The target was the acylphosphatase of Cupriavidus pinatubonensis. Its binding site was a mostly helical surface, approached by a nanobody (VHH).

Target sequence: METWHMTAHGRVQGVGYRAGCAQAAIALGVRGWVRNRADGTVEVMASGTIQQLEALRNWMQAGPPAAHVARVDVEPGQGKFEDFDLRPTL

Starting nanobody, the first reference: QVQLVESGGGMVQPGGSLRLSCAASGFTLSSDVMSWVRRAPGKGPEWVSTIRLSGDSTNYADSVKGRFTISRDNAKNTLYLQMNSLKPEDTALYYCAALHSPYYFLHWGQGTQVTVSS

Computed backbone of the complex, before any changes:
Amino acid sequence: METWHMTAHGRVQGVGYRAGCAQAAIALGVRGWVRNRADGTVEVMASGTIQQLEALRNWMQAGPPAAHVARVDVEPGQGKFEDFDLRPTL
Amino acid sequence: QVQLVESGGGMVQPGGSLRLSCAASGFTLSSDVMSWVRRAPGKGPEWVSTIRLSGDSTNYADSVKGRFTISRDNAKNTLYLQMNSLKPEDTALYYCAALHSPYYFLHWGQGTQVTVSS
């Protein structure tokens, strides 16, 4: 089990990205949260097996149909989670 | 177009067994990640199990380990969930989900109801 901190860049807000990410995380068994950032990025904290996290990252690089994802940055994350939550913009 | 259709739900007594099926069309299962997710009455979605790529890599929620077995039949393009030793708390609408290559697009079925009661 690992925790990854991921940030999606590009046209990723206002396109259904958070809702799609939450559904993908639930389908994969990944726990954590997703939120929009004031700088226009989408931020994810995700916990699971490496295989689960790789699958979520792959989803994030495509995003929903209306998105244009330029890149997804991956860093070590922290925390333990019981579900996957949509969080308010900070 | 990708479609996922679940079947095999029904009513069963505690301790009983059911096998759920998820028939897939519009893609090949051997290259995708597939999962079962359930939603009990009045509750949010709960991940149940995932099977990957060749069928060798499976994961289960702690609440179902040792009782449920996920499997896939590539010749029939079908995902299965064998559910044994069923308990009342397994009562839920069971959904099949797939992340379909190459872009990991997410697809959901419409669900099949499982009811475990005396």

The site included one target patch around Gln23, Ala27 and Leu28 and another running from Gln51 to Ala62. Numbering is sequential along each chain, not by an antibody scheme. All structures and binding effects here were computed, not measured.

## Candidate 1

Binder Arg52 to Thr, Ala97 to Tyr and Tyr104 to Asn came together. Arg52 had rested on target Gln51, Ala97 had grazed target Ala27, and Tyr104 had covered target Asn58 and Trp59. The model predicted greatly impaired binding. Thr52 hydrogen-bonded to target Gln51 and Asn104 to target Asn58 and Trp59. Tyr97 met target Ala27, while binder Trp108 lost that contact and its hydrogen bond to target Gln23, possibly through crowding.

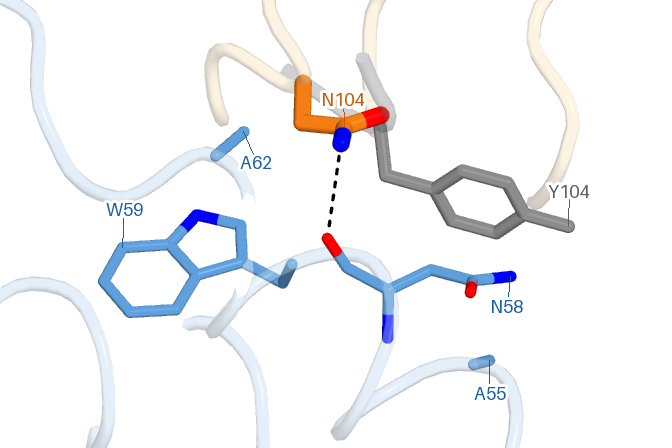
Tyr104 to Asn near target Asn58 and Trp59, with the old side chain gray, the new orange and target residues blue. These views use one predicted model apiece and draw its polar contacts as dashes; only those that persist from model to model count as bonds in the text.

## Candidate 2

The binder took Pro102 to Ala, Tyr103 to Asn and Tyr104 to Gln. Only Tyr104 had made firm contact, with target Asn58 and Trp59. Predicted binding stayed about level, and the reference was kept. Gln104 lay against target Ala62, Gly63 and Pro64, and binder Ser101 reached target Asn58, suggesting an even trade.

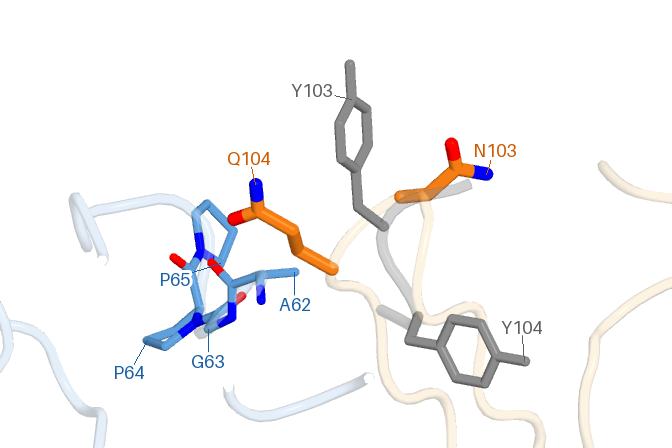
Tyr104 to Gln and Tyr103 to Asn near target Ala62 to Pro65, with the old binder overlaid on the new pose.

## Candidate 3

Binder Leu99 to Val shortened a side chain touching target Leu28. The prediction was strongly affinity-reducing. Valine made no stable contact, and binder Arg52 and Leu106 lost target Gln51 and Ala24, respectively. Leucine's extra length was probably needed to reach this hydrophobic patch.

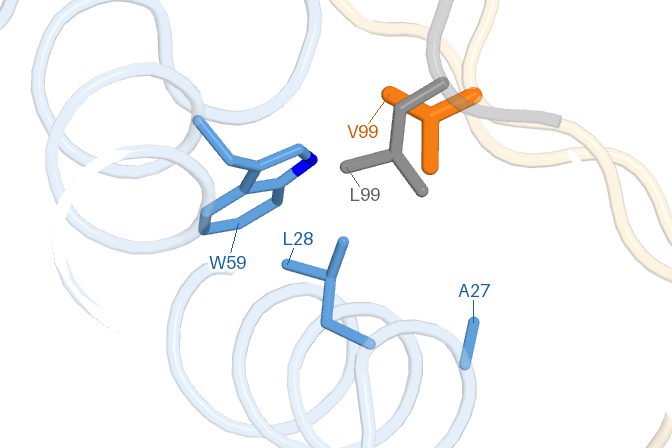
Leu99 to Val beside target Ala27, Leu28 and Trp59.

## Candidate 4

Binder Ser35 to Ile, Arg52 to Ser and Tyr104 to Ser replaced a hydrogen bond partner of the target's Ala27 backbone and residues touching its Gln51, Asn58 and Trp59. According to the model, binding decreased sharply. No reliable bound arrangement emerged, so contacts could not apportion the loss.

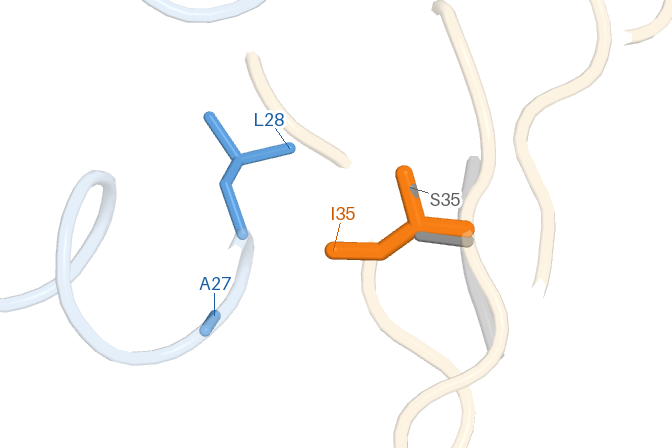
Ser35 to Ile near target Ala27 and Leu28, with the old binder overlaid on the new pose.

## Candidate 5

Binder Leu106 to Tyr enlarged a residue lying on target Gln23 and Ala24. In the prediction, this compromised binding. The ring touched target Ala24, Ala27 and Leu28, and binder Trp47 and Thr50 gained hydrogen bonds to the Ala27 backbone. However, contacts with target Gln51, Asn58 and Trp59 disappeared, suggesting that one patch gained at the other's expense.

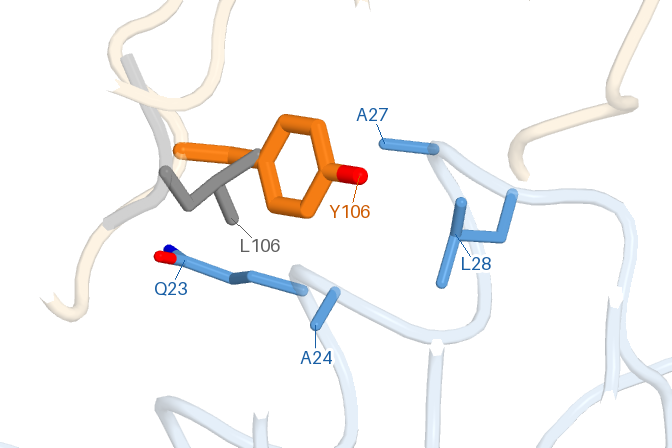
Leu106 to Tyr beside target Gln23, Ala24, Ala27 and Leu28.

## Candidate 6

Binder Ser35 to Ile, alone, replaced the residue hydrogen-bonded to the target's Ala27 backbone. The model returned severely impaired binding and could not place the nanobody confidently. Isoleucine is bulkier and lacks a hydroxyl, and either could matter so near the target backbone. This substitution may have been enough to explain candidate 4.

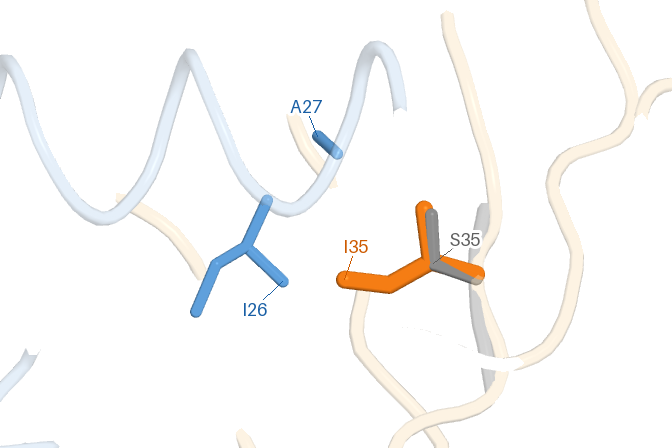
Ser35 to Ile near target Ile26 and Ala27, with the old binder overlaid on the new pose.

## Candidate 7

Binder Ser35 to Met came with Tyr103 to His and Tyr104 to Asn. The serine had bonded to target Ala27, Tyr103 had grazed target Ala62, and Tyr104 had covered target Asn58 and Trp59. Predicted binding went far down, with no dependable pose. Losing the small polar serine was again a plausible cause, though not isolated here.

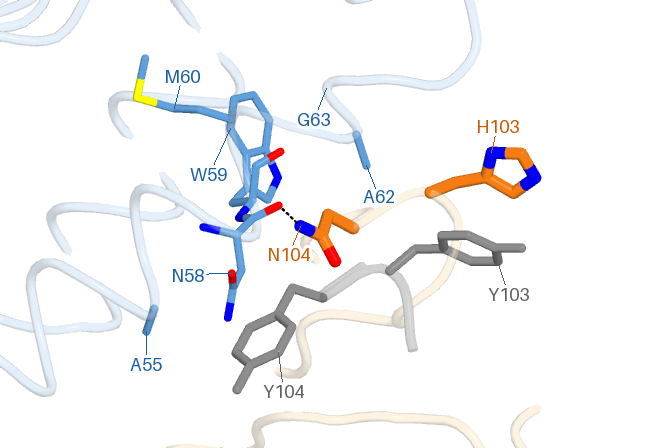
Tyr104 to Asn and Tyr103 to His near target Asn58, Trp59 and Ala62.

## Candidate 8

Binder Arg52 to Trp changed a CDR2 residue that leaned on target Gln51. It was computed to be strongly affinity-enhancing and became the reference. Tryptophan spread across target Gln51, Gln52 and Ala55, and binder Ser57 gained a hydrogen bond to Gln51. The broad, rigid ring probably covered this helix better than flexible arginine.

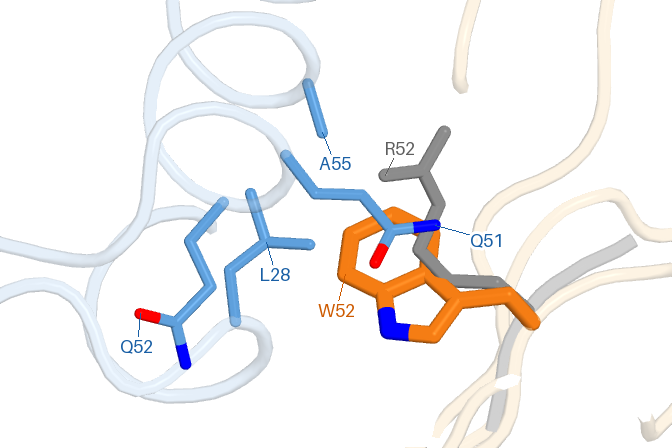
Arg52 to Trp beside target Leu28, Gln51, Gln52 and Ala55.

## Candidate 9

The binder took Leu53 to Pro, His100 to Leu and Tyr104 to Gln. Only the tyrosine had steadily touched the target, at Ala55, Asn58 and Trp59. According to the model, binding increased slightly, and all three were carried forward. Gln104 met target Asn58, Trp59 and Ala62, while binder Trp52 added target Leu28. Pro53 and Leu100 stayed off the interface, and no single substitution could be credited.

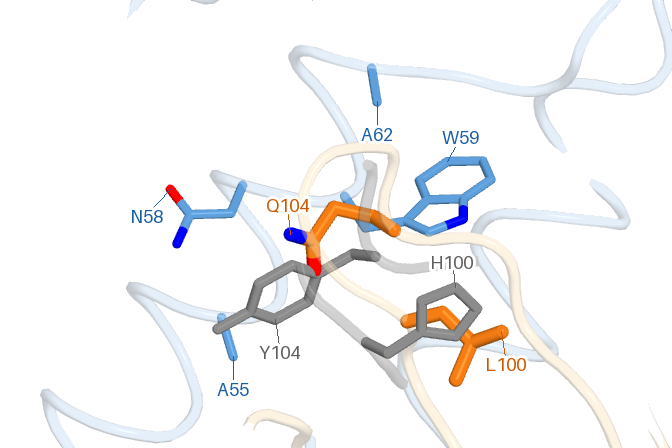
Tyr104 to Gln and His100 to Leu near target Asn58, Trp59 and Ala62.

## Candidate 10

Binder Trp52 to Ile, Ala97 to Leu and Gln104 to Glu were combined. Trp52 had spanned target Leu28, Gln51, Gln52 and Ala55, Ala97 had skimmed target Ala27, and Gln104 had touched target Asn58, Trp59 and Ala62. Modelled binding appeared badly compromised. The pose shifted, Ile52 kept only Ala55, and neither Leu97 nor Glu104 held a contact. Lost ring surface and the new charge may both have contributed.

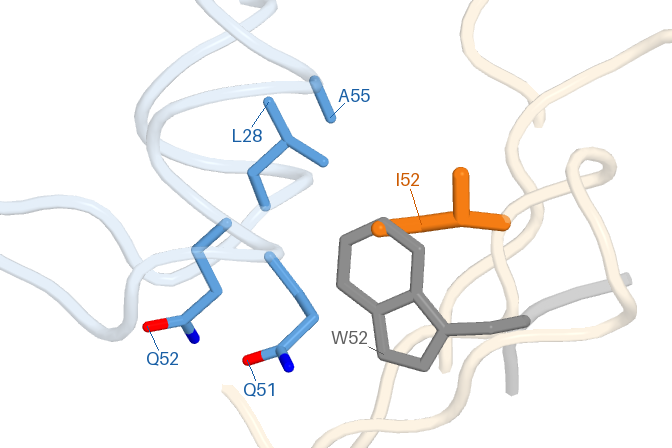
Trp52 to Ile beside target Leu28, Gln51, Gln52 and Ala55.

## Candidate 11

Binder Ser54 to Gly and Gly55 to Ser, both off the interface, accompanied Gln104 to Tyr, at the contact with target Asn58, Trp59 and Ala62. The model gave essentially unaltered binding, so the reference stood. Tyr104 touched Asn58 and Trp59 and hydrogen-bonded to the former, and binder Phe105 reached target Pro65. Tyrosine and glutamine seemed comparably suitable.

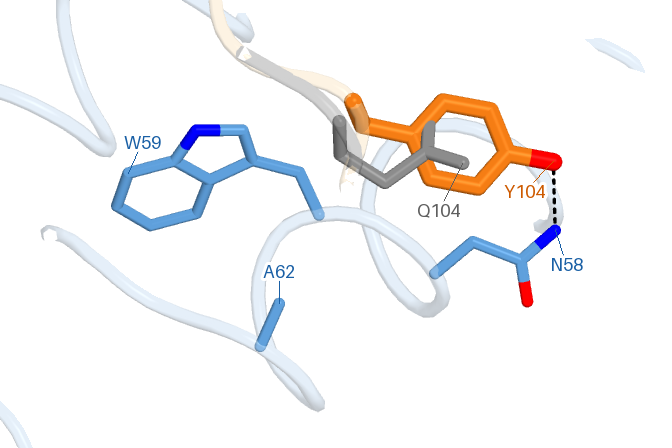
Gln104 to Tyr beside target Asn58, Trp59 and Ala62.

## Candidate 12

The binder's CDR3 took Pro102 to Val, Tyr103 to Asn and Phe105 to Asp. Pro102 had no stable partner, while Tyr103 and Phe105 had brushed target Ala62 and Pro65, respectively. Predicted binding went up, and this became the reference. Asn103 still only brushed Ala62, and the other two held no contact. The contacts did not explain the gain.

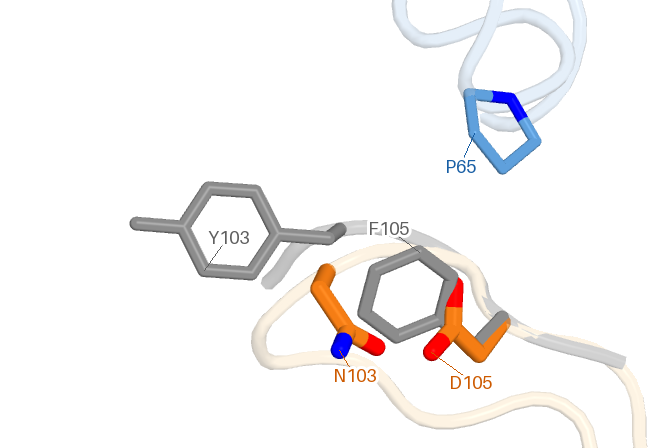
Tyr103 to Asn and Phe105 to Asp near target Pro65.

## Candidate 13

Binder Ser31 to Asp added charge at a CDR1 position with no lasting target contact. It was predicted to be roughly affinity-neutral and was not kept. The aspartate also stayed clear, probably facing solvent, although binder Pro45 picked up target Leu90.

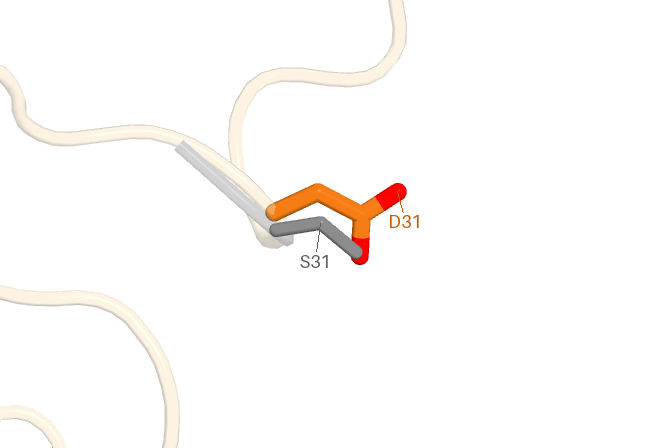
Ser31 to Asp, with no target residue near enough to draw.

## Candidate 14

The binder took Ser57 to Tyr, Gln104 to Leu and Leu106 to Tyr. Ser57 had grazed target Gln51, Gln104 had met target Asn58, Trp59 and Ala62, and Leu106 had touched target Gln23. The model indicated a large decrease in binding and left the pose uncertain. Tyr106 was a suspect given candidate 5, but the other substitutions could not be cleared.

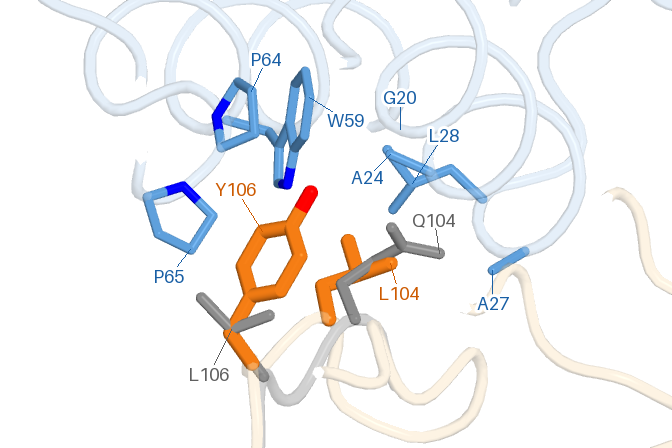
Gln104 to Leu and Leu106 to Tyr near target Ala24, Leu28 and Trp59, with the old binder overlaid on the new pose.

## Candidate 15

Binder Gly55 to Ser, Gln104 to Tyr and Asp105 to Arg came together. Only Gln104 had engaged the target, at Asn58, Trp59 and Ala62. The set appeared neutral in the prediction and was not adopted. Tyr104 kept Asn58, Arg105 reached target Pro65, and binder Leu99 added target Ala55 and Trp59. Binder Trp52 lost target Leu28 and its hydrogen bond to target Gln51, perhaps offsetting the gains.

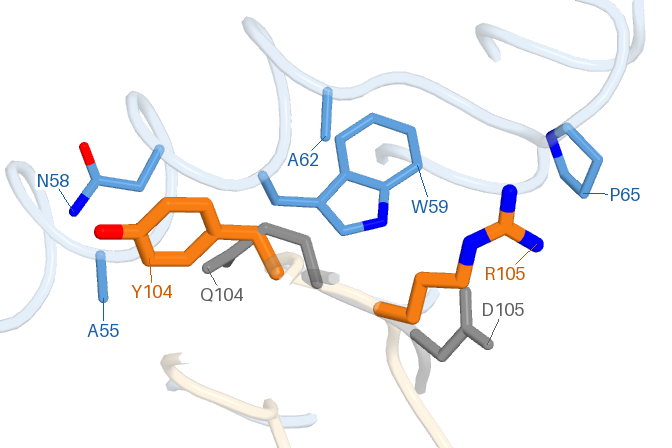
Gln104 to Tyr and Asp105 to Arg near target Asn58, Trp59 and Pro65.

## Candidate 16

Binder Gln104 to His changed only the residue lying on target Asn58, Trp59 and Ala62. The model suggested that binding was probably impaired. Histidine kept those partners and added a backbone hydrogen bond to Trp59, so the contacts offered no clear reason.

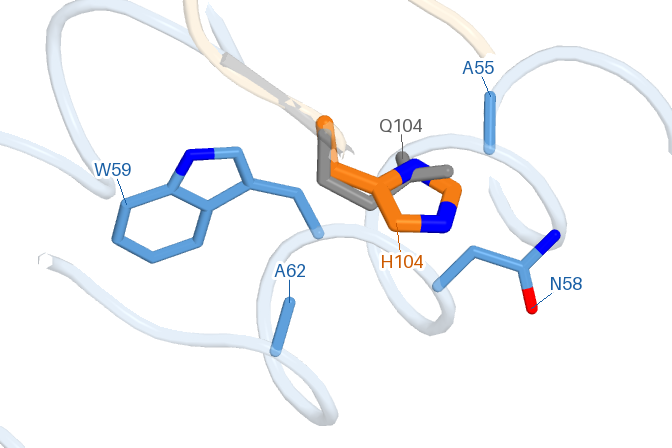
Gln104 to His beside target Asn58, Trp59 and Ala62.

## Candidate 17

Binder Ser54 to Gly and Val102 to Ala, both at noncontacting positions, joined Gln104 to Gly, which removed the side chain on target Asn58, Trp59 and Ala62. Predicted binding went down. Gly104 only skimmed Trp59, and binder Trp52 lost its hydrogen bond to target Gln51. Reduced packing and looser loops were plausible causes.

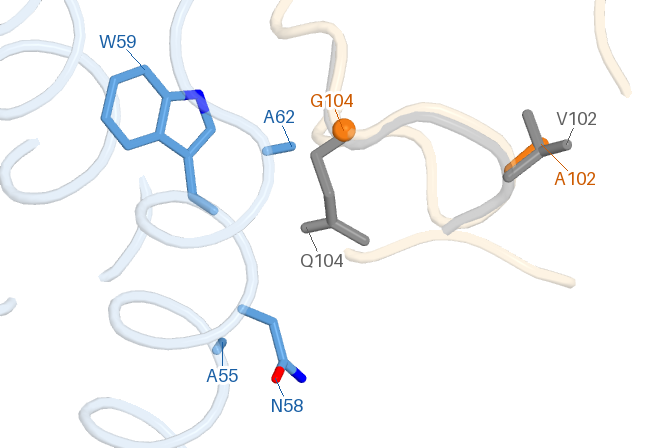
Gln104 to Gly and Val102 to Ala near target Asn58, Trp59 and Ala62.

## What the predictions favored

Candidate 12 was the best design overall, with far better predicted binding than the start and a confidently modelled interface. It carried Arg52 to Trp, Leu53 to Pro, His100 to Leu, Pro102 to Val, Tyr103 to Asn, Tyr104 to Gln and Phe105 to Asp.

Final sequence: QVQLVESGGGMVQPGGSLRLSCAASGFTLSSDVMSWVRRAPGKGPEWVSTIWPSGDSTNYADSVKGRFTISRDNAKNTLYLQMNSLKPEDTALYYCAALLSVNQDLHWGQGTQVTVSS

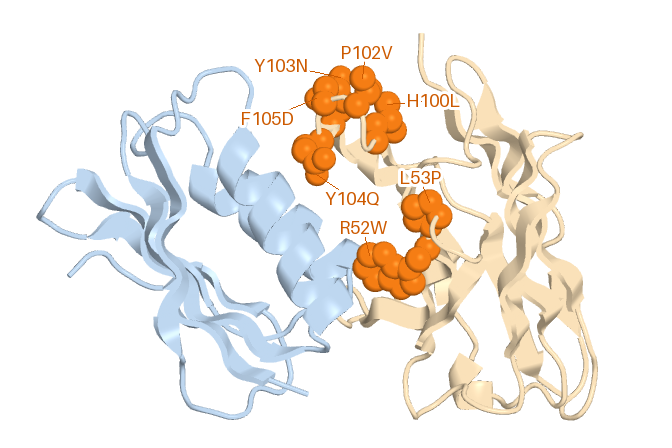
The final complex, with the target pale blue, the binder pale orange and side chains differing from the start as orange spheres.

The predictions favored a binder that held both patches. On the first, they preferred small, polar Ser35 against the target's Ala27 backbone, hydrophobic Leu99 reaching target Leu28, and leucine over tyrosine at binder position 106. Binder framework residues Val37, Pro45, Trp47 and Trp108 also lined this patch but were never varied.

On the second, they favored a broad aromatic ring at binder position 52, where tryptophan over target Gln51, Gln52 and Ala55 gave the only gain traced to one substitution. Glutamine or tyrosine suited binder position 104, beside target Asn58 and Trp59. The binder changes to avoid were bulk at 35, a shorter side chain at 99, tyrosine at 106 and probably histidine at 104. Large residues at 97 and glycine or glutamate at 104 were also disfavored, though tested only alongside other substitutions.